# Editing a nanobody against a putative transcriptional regulator from Bacteroides

Target sequence: MLTTTVHRHWYAVYVRHNTEFRVESWLREQGIEIYLPVQDVYREHAGKRIKVTKPVISGMLFVCLSRPELTIVEHAPNVHHFFSKRGTNAPLIIPDQQMADFRFMVDLSDTSILMVNEPIAPGTMVTVAKGSMQGIRGEMVKYESKYYIAVRLQELGCALVSVPVSYVRRG

Starting nanobody, numbered sequentially rather than by antibody convention: QVQLVESGGGLVQPGGSLRLSCAASRSISIFAIMGWYRQAPGKERESVASHYSYGRTKYADSVKGRFTISRDNAKNTVYLQMNSLKPEDTAVYYCTTRLGKYDPPSWGQGTQVTVSS

This is the structural model for those sequences.
């Protein structure tokens, strides 16, 4: 009798616009571990302000898959394709630490997360030490003349959140 | 869905310690948020401690420095070590898990902690 350890990796999946929640539901029914990052936004409708929960990255969600499960996702309704490593046809693998930092940022942020797909120079690792976003960890970067905490997601880009500089500590 | 079972509650004198355990019925994602909430009679349920992936934790101000949340992934169990207990800590303590902030949580049935001389 042999016990085989199955290695699983996080991947980014491009899906048809406005189907993110539908795809999430379908994949969960298949037993696939999935992460759809969302945030609340406020819109005016008929003179009233309403809260709407929207994907942080339009048309994209994340899946944690073993090799056999790649086929299930590739054939899922409304799924376009995996986000590929640049210069290859191989699906981009997002390290668990980056996923954890990103999920933590989404879970704790009380301001909009800015997704940036252009290169950002490396910054010093920091952690938010006080306030409602205490515990968010990432690189302190300067983008368009403002300071942000950035979480990298490989070649997919960086997720940025604005935090007062006085709230962060190195490390 | 996952079933959560708390244990370790009881009666303890002020200044004492208790360790709560919460066993999950099946494996929980290492990225899931696991946490402890408490509800005292006549009060709303409040967050006590939360455990995030890679050892990150958050605590209510009223318990910071006295309580420690920890997680044993191999046992699918989360713990709450409660030290320097005060009468104000008297409550039913509930274990919870959820995949993220916007995902529905699963709750345990609760375990009573009573701090009284």
């Amino acid at each position: 009798m042999l016990t085989t350890t199955v290695h699983r990796h996080w991947y980014a999946v491009y899906v048809r616009h406005n189907t993110e929640f539908r795809v999430e539901s379908w994949l969960r029914e298949q037993g696939i571990e999935i992460y759809l990052p969302v945030q609340d936004v406020y819109r005016e409708h008929a003179g009233k302000r309403i809260k709407v929960t929207k994907p942080v990255i339009s048309g994209m969600l994340f899946v944690c898959l073993s090799r056999p499960e790649l086929t299930i996702v590739e054939h899922a309704p409304n799924v376009h394709h995996f986000f590929s490593k640049r210069g290859t046809n191989a699906p981009l693998i997002i390290p668990d630490q980056q996923m954890a930092d990103f999920r933590f940022m989404v879970d704790l942020s009380d301001t909009s997360i800015l997704m940036v797909n252009e290169p950002i120079a490396p910054g010093t690792m920091v952690t938010v030490a006080k306030g409602s976003m205490q515990g968010i960890r990432g690189e302190m970067v300067k983008y368009e003349s403002k300071y942000y905490i950035a979480v990298r997601l490989q070649e997919l880009g960086c997720a940025l959140v604005s935090v007062p500089v006085s709230y962060v500590r190195r490390g | 869905q996952v079933q959560l079972v708390e244990s370790g509650g009881g009666l303890v004198q002020p200044g004492g310690s208790l360790r709560l355990s919460c066993a999950a019925s099946r494996s929980i994602s290492i990225f899931a948020i696991m946490g402890w909430y408490r509800q005292a009679p006549g009060k709303e349920r409040e967050s006590v401690a939360s455990h995030y992936s890679y050892g990150r934790t958050k605590y209510a101000d009223s318990v910071k420095g006295r309580f420690t949340i920890s997680r044993d992934n191999a046992k699918n169990t989360v713990y709450l070590q409660m030290n320097s207990l005060k009468p104000e800590d008297t409550a039913v303590y509930y274990c919870t898990t959820r995949l993220g902030k916007y995902d529905p949580p699963s709750w345990g049935q609760g375990t009573q902690v009573t701090v009284s001389s």

All structures and binding effects described here are computational predictions, not measurements.

## Y52H

With Y52H, in the binder's CDR2, predicted binding was greatly reduced. Tyr52 had rested against the target's helical residues Phe104 and Leu108, but the variant could not be placed reliably. The smaller, more polar ring may have covered this hydrophobic patch poorly in these surroundings.

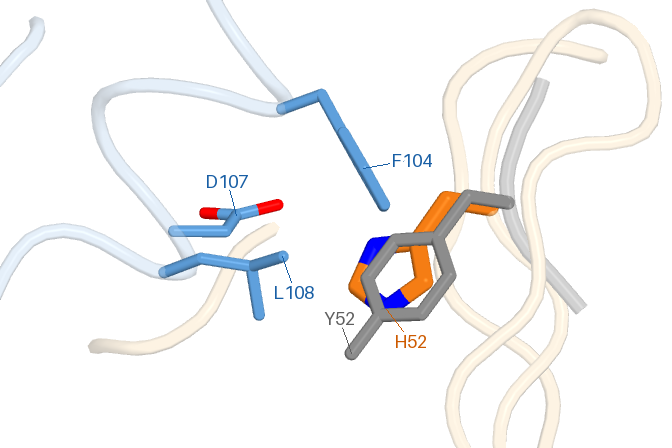
Y52H beside target Phe104, Asp107 and Leu108, with the old side chain gray, the new one orange and target residues blue. Dashes in these pictures mark polar contacts in a single prediction; some don't hold up in repeat predictions, and the text doesn't count them.

## G100S

G100S, in CDR3, came out ahead in the prediction and was kept. Serine, like glycine, only grazed target Asp107, so local contacts did not explain the gain. Serine may have restricted the loop's flexibility. Elsewhere, binder Lys58 gained a hydrogen bond to the backbone of target Gln134.

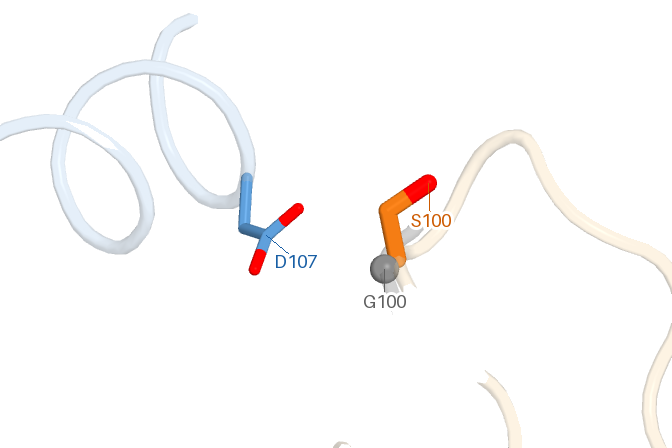
G100S beside target Asp107.

## Y54F

The CDR2 edit Y54F improved predicted binding and was also carried forward. Both rings lay against Asp96, Gln97 and Ala100 on a target helix. The tyrosine hydroxyl had shown no hydrogen bond to the target, so removing it may have spared the cost of stripping water from an unpaired polar group.

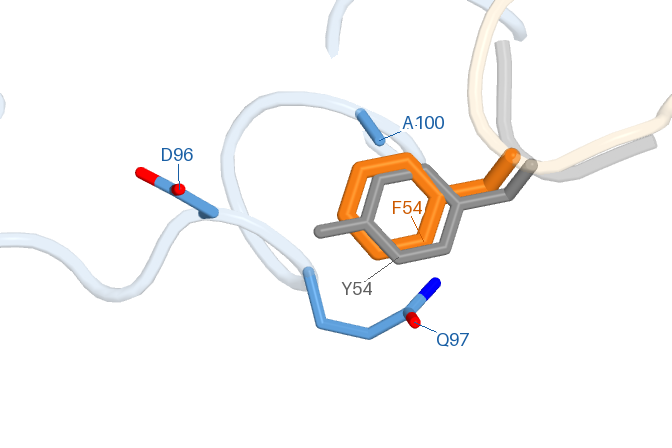
Y54F with target Asp96, Gln97 and Ala100.

## S100T

Predicted binding was weaker with S100T, and serine stayed. Threonine reached target Tyr35, but the backbone of neighboring binder Lys101 lost its hydrogen bond to target Asp107. The branched side chain may have nudged CDR3 into a less favorable shape.

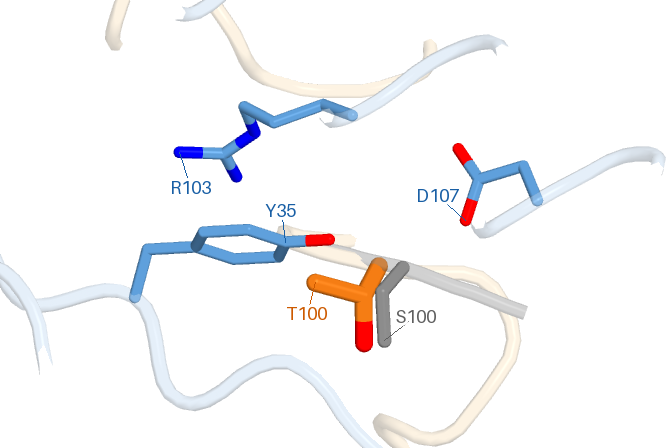
S100T with target Tyr35, Arg103 and Asp107.

## L99R

L99R, in CDR3, was predicted to destabilize the complex severely and was discarded. The backbone of Leu99 had hydrogen-bonded to target Arg103, whereas the variant had no dependable binding geometry. Arginine could offer the same backbone, so its side chain was the likely problem, bringing positive charge near target Arg103 and Arg28.

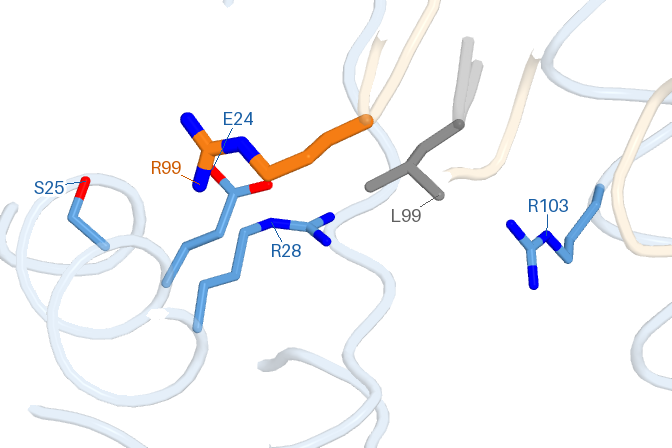
L99R with target Glu24, Ser25, Arg28 and Arg103.

## Y52F and F54Y

Together, Y52F and F54Y came out far behind the best design so far in the prediction. Binder Tyr52 had covered target Phe104 and Leu108, and binder Phe54 the nearby helical surface, but the variant's placement was uncertain. Because F54Y merely restored a residue tolerated earlier, the collapse pointed to Y52F. Why the missing hydroxyl mattered was unclear from the contacts.

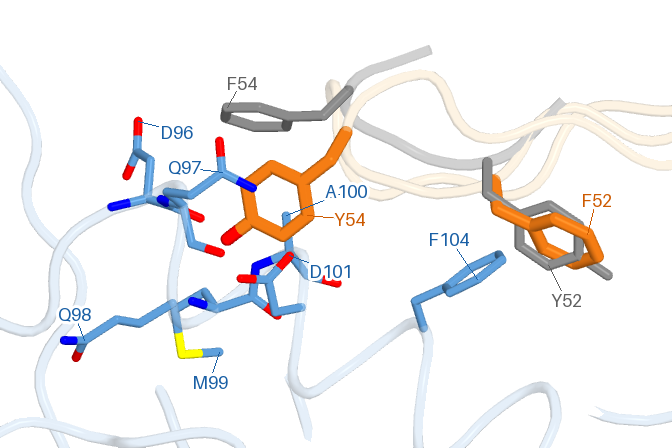
Y52F and F54Y, laid onto the earlier design's pose, with target residues including Asp96, Gln97, Ala100 and Phe104.

## K58T

K58T, in CDR2, left predicted binding essentially unchanged and was not adopted. Lys58 had touched target Leu108 and hydrogen-bonded to the backbones of target Ser132 and Gln134. The shorter threonine made no lasting contact, while binder Tyr52 gained packing against target Asp107. The lysine's bonds apparently added little or were compensated.

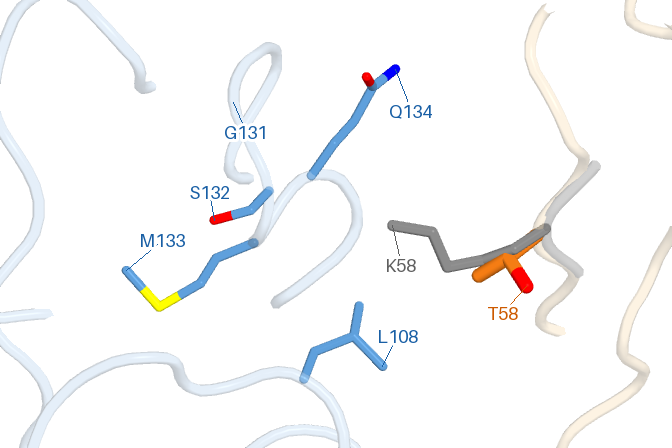
K58T near target Leu108, Ser132 and Gln134.

## F31L and Y52F

Combining F31L in CDR1 with Y52F made predicted binding much weaker, and both were dropped. Binder Phe31 had nestled among target Trp10, Asp96, Met99, Ala100 and Arg103, and binder Tyr52 against target Phe104 and Leu108. No trustworthy arrangement emerged for the variant, and this pairing could not apportion the loss.

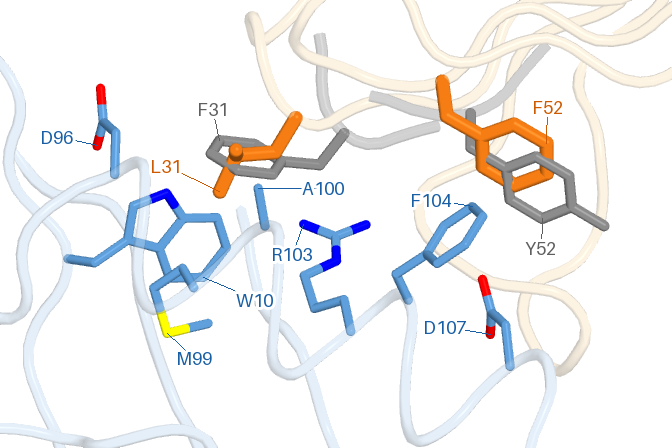
F31L and Y52F with target residues including Trp10, Met99, Arg103 and Phe104.

## Y102K

Y102K, in CDR3, was predicted to stabilize the complex and joined the best design so far. Tyr102 had lain along target Val38, Gln39, Asp40 and Thr53, hydrogen-bonding to the Asp40 backbone. Lysine instead ran across target Phe21, Leu36 and Val38 and formed a salt bridge with target Glu24.

A hydrocarbon stem with a charged tip plausibly suited this mixed surface, despite the nearby positive charge of target Arg28. Binder Leu99 and Ser100 also gained packing on target Arg28 and Tyr35, respectively, although the backbone of binder Lys101 lost its bond to target Asp107.

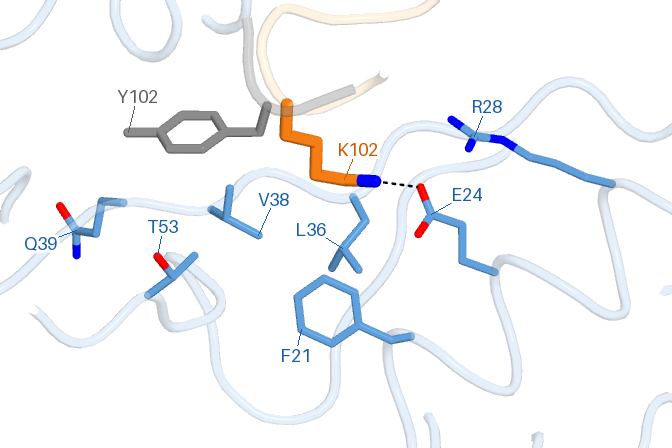
Y102K with target residues including Phe21, Glu24, Arg28, Leu36 and Val38.

## Y52A and K58P

Predicted binding fell sharply with Y52A and K58P, and neither was kept. Binder Tyr52 had covered target Phe104, Asp107 and Leu108, while binder Lys58 had reached target Leu108 and Gln134. The variant could not be positioned with confidence. Alanine removed a ring and proline may have distorted the backbone, so either could have been responsible.

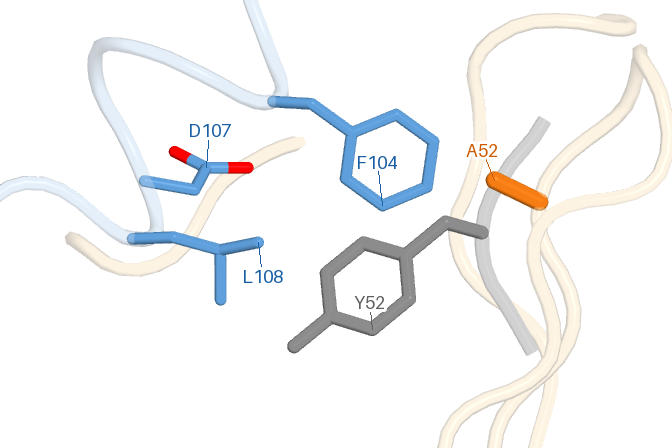
Y52A beside target Phe104, Asp107 and Leu108.

## R98Q

R98Q, in CDR3, came out level in the prediction, and arginine remained. Neither residue contacted the target consistently, which probably explained the tolerance. Binder Lys101 lost a hydrogen bond to the backbone of target Asp107 without evident cost.

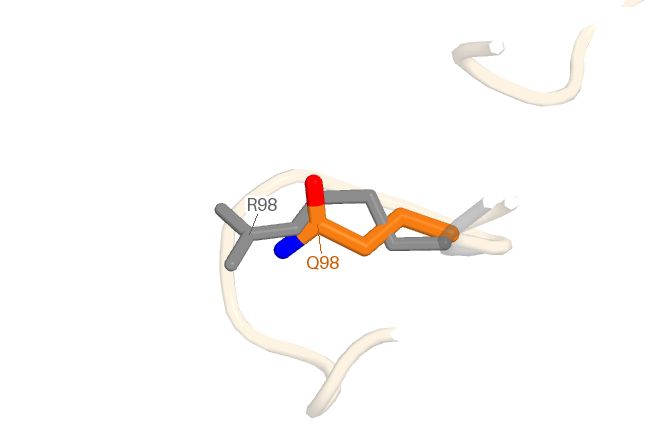
R98Q, with no target residue close enough to be drawn.

## D103L

The CDR3 edit D103L reduced predicted binding and was set aside. Binder Asp103 had formed a salt bridge with target Arg28 while sitting near the like-charged target Glu24. Leucine only brushed Arg28, and binder Ser100 lost its packing on target Tyr35. The attraction seemed to have been worth more than the repulsion cost.

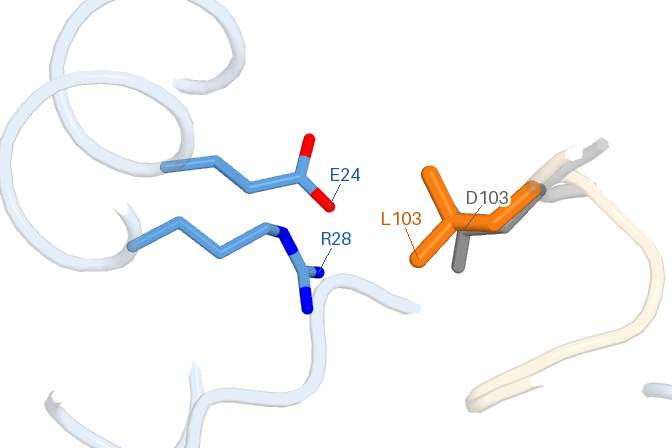
D103L with target Glu24 and Arg28.

## Y52H and S53G

Predicted binding was stronger with Y52H and S53G, and both CDR2 edits were carried forward. Histidine gave up the tyrosine's contact with target Leu108, kept those with Phe104 and Asp107, and added a hydrogen bond to Asp107. Binder Ser53 had skimmed target Ala100, whereas glycine made no persistent contact.

Further hydrogen bonds linked the backbone of binder Phe31 to target Arg103, binder Arg56 to target Gln97, and framework Lys64 to target Gln134. Arg56 lost some packing on target Asp101.

Y52H alone had fared very poorly in the starting design. Glycine may have given the loop freedom to seat the histidine, but the other retained edits could also have helped, so neither edit could take sole credit.

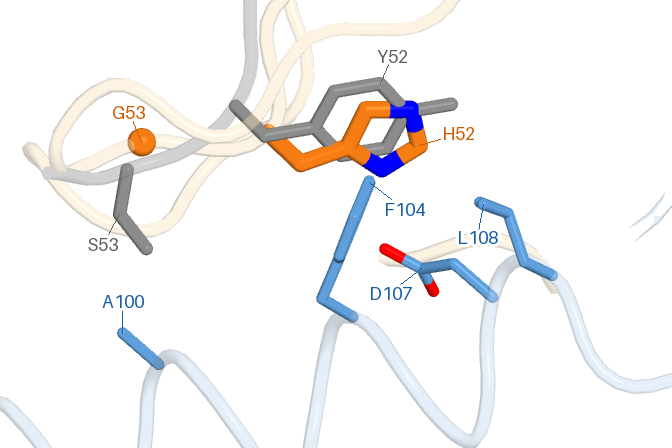
Y52H and S53G with target Ala100, Phe104, Asp107 and Leu108.

## F31Y

F31Y made no appreciable difference to predicted binding, and phenylalanine stayed. Tyrosine hydrogen-bonded to target Trp10 and Asp96 and still lay against Trp10 and Arg103, but lost packing on Asp96, Met99 and Ala100. Binder Lys101 also gained a bond to the backbone of target Val106. Polar gains apparently balanced packing losses.

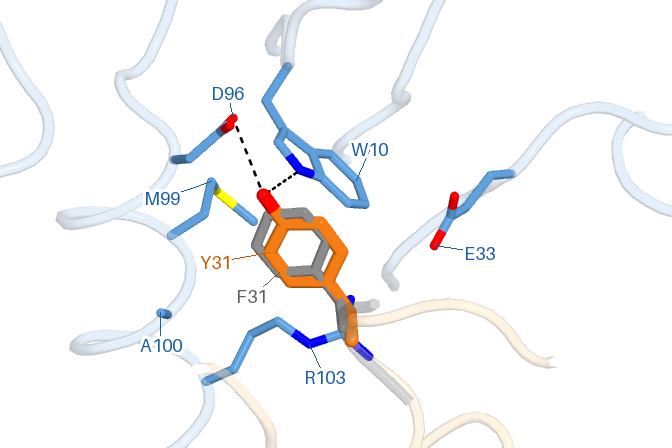
F31Y with target residues including Trp10, Asp96, Met99 and Arg103.

## I33N

I33N, in CDR1, came out far behind in the prediction and was rejected. Isoleucine had made only glancing contact with target Asp107, and asparagine hydrogen-bonded to it. However, binder Phe31, Arg56 and Lys102 lost contacts with target Met99, Gln97 and Phe21, respectively. Losses across all three loops suggested that Ile33 helped support the binding surface.

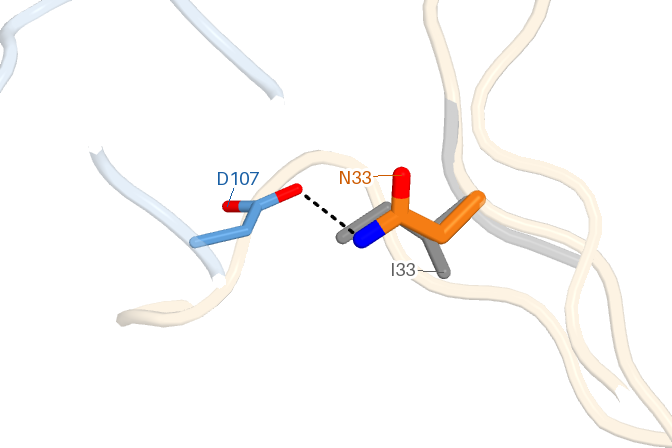
I33N beside target Asp107.

## F31L

On its own, F31L greatly weakened predicted binding and was not retained. Leucine kept the backbone bond to target Arg103 and touched target Trp10, Tyr35, Met99 and Ala100, but lost packing on Asp96 and Arg103. The nanobody shifted, separating binder His52 from target Asp107 and breaking the bond between binder Arg56 and target Gln97. A flat aromatic ring seemed necessary to hold it in register.

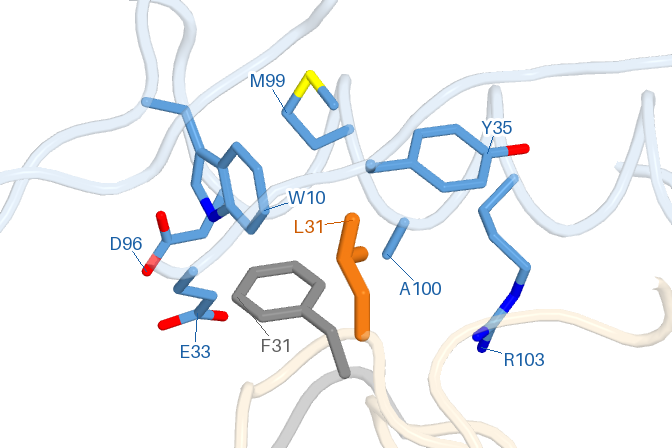
F31L with target residues including Trp10, Tyr35, Met99 and Arg103.

## The resulting design

The best design overall carried Y52H, S53G, Y54F, G100S and Y102K. Its predicted binding was much stronger than that of the start, and its interface was modelled with confidence.

Final sequence: QVQLVESGGGLVQPGGSLRLSCAASRSISIFAIMGWYRQAPGKERESVASHHGFGRTKYADSVKGRFTISRDNAKNTVYLQMNSLKPEDTAVYYCTTRLSKKDPPSWGQGTQVTVSS

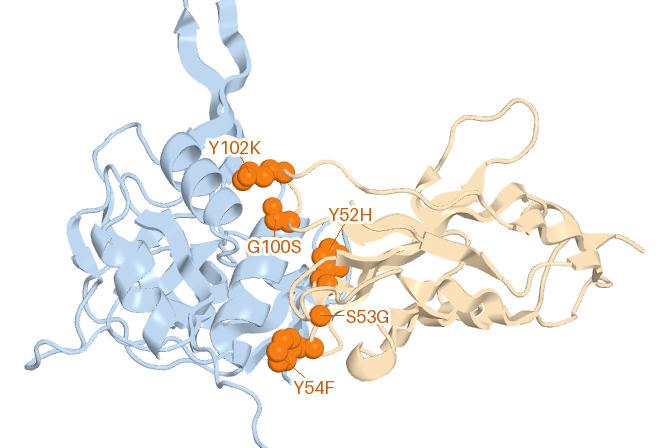
The whole final complex, with the target pale blue, the binder pale orange and side chains that differ from the start as orange spheres.

## What this target wants from a binder

The predictions favored close coverage of the target's helical surface from Asp96 to Leu108. This meant an aromatic ring at binder position 31 against target Trp10 and Arg103, and phenylalanine at 54 against target Ala100. Position 52 took tyrosine or, in the improved design with Gly53, histidine bonded to target Asp107. Binder Arg56, never varied, paired with target Asp101.

In CDR3, the predictions favored Leu99, Ser100 and complementary charges, with binder Lys102 facing target Glu24 and binder Asp103 facing target Arg28. Binder positions 58 and 98 each tolerated a neutral polar replacement.

They disfavored leucine at binder positions 31 and 103, asparagine at 33, phenylalanine at 52, arginine at 99 and threonine at 100. An added hydrogen bond brought no predicted gain when the surrounding packing suffered.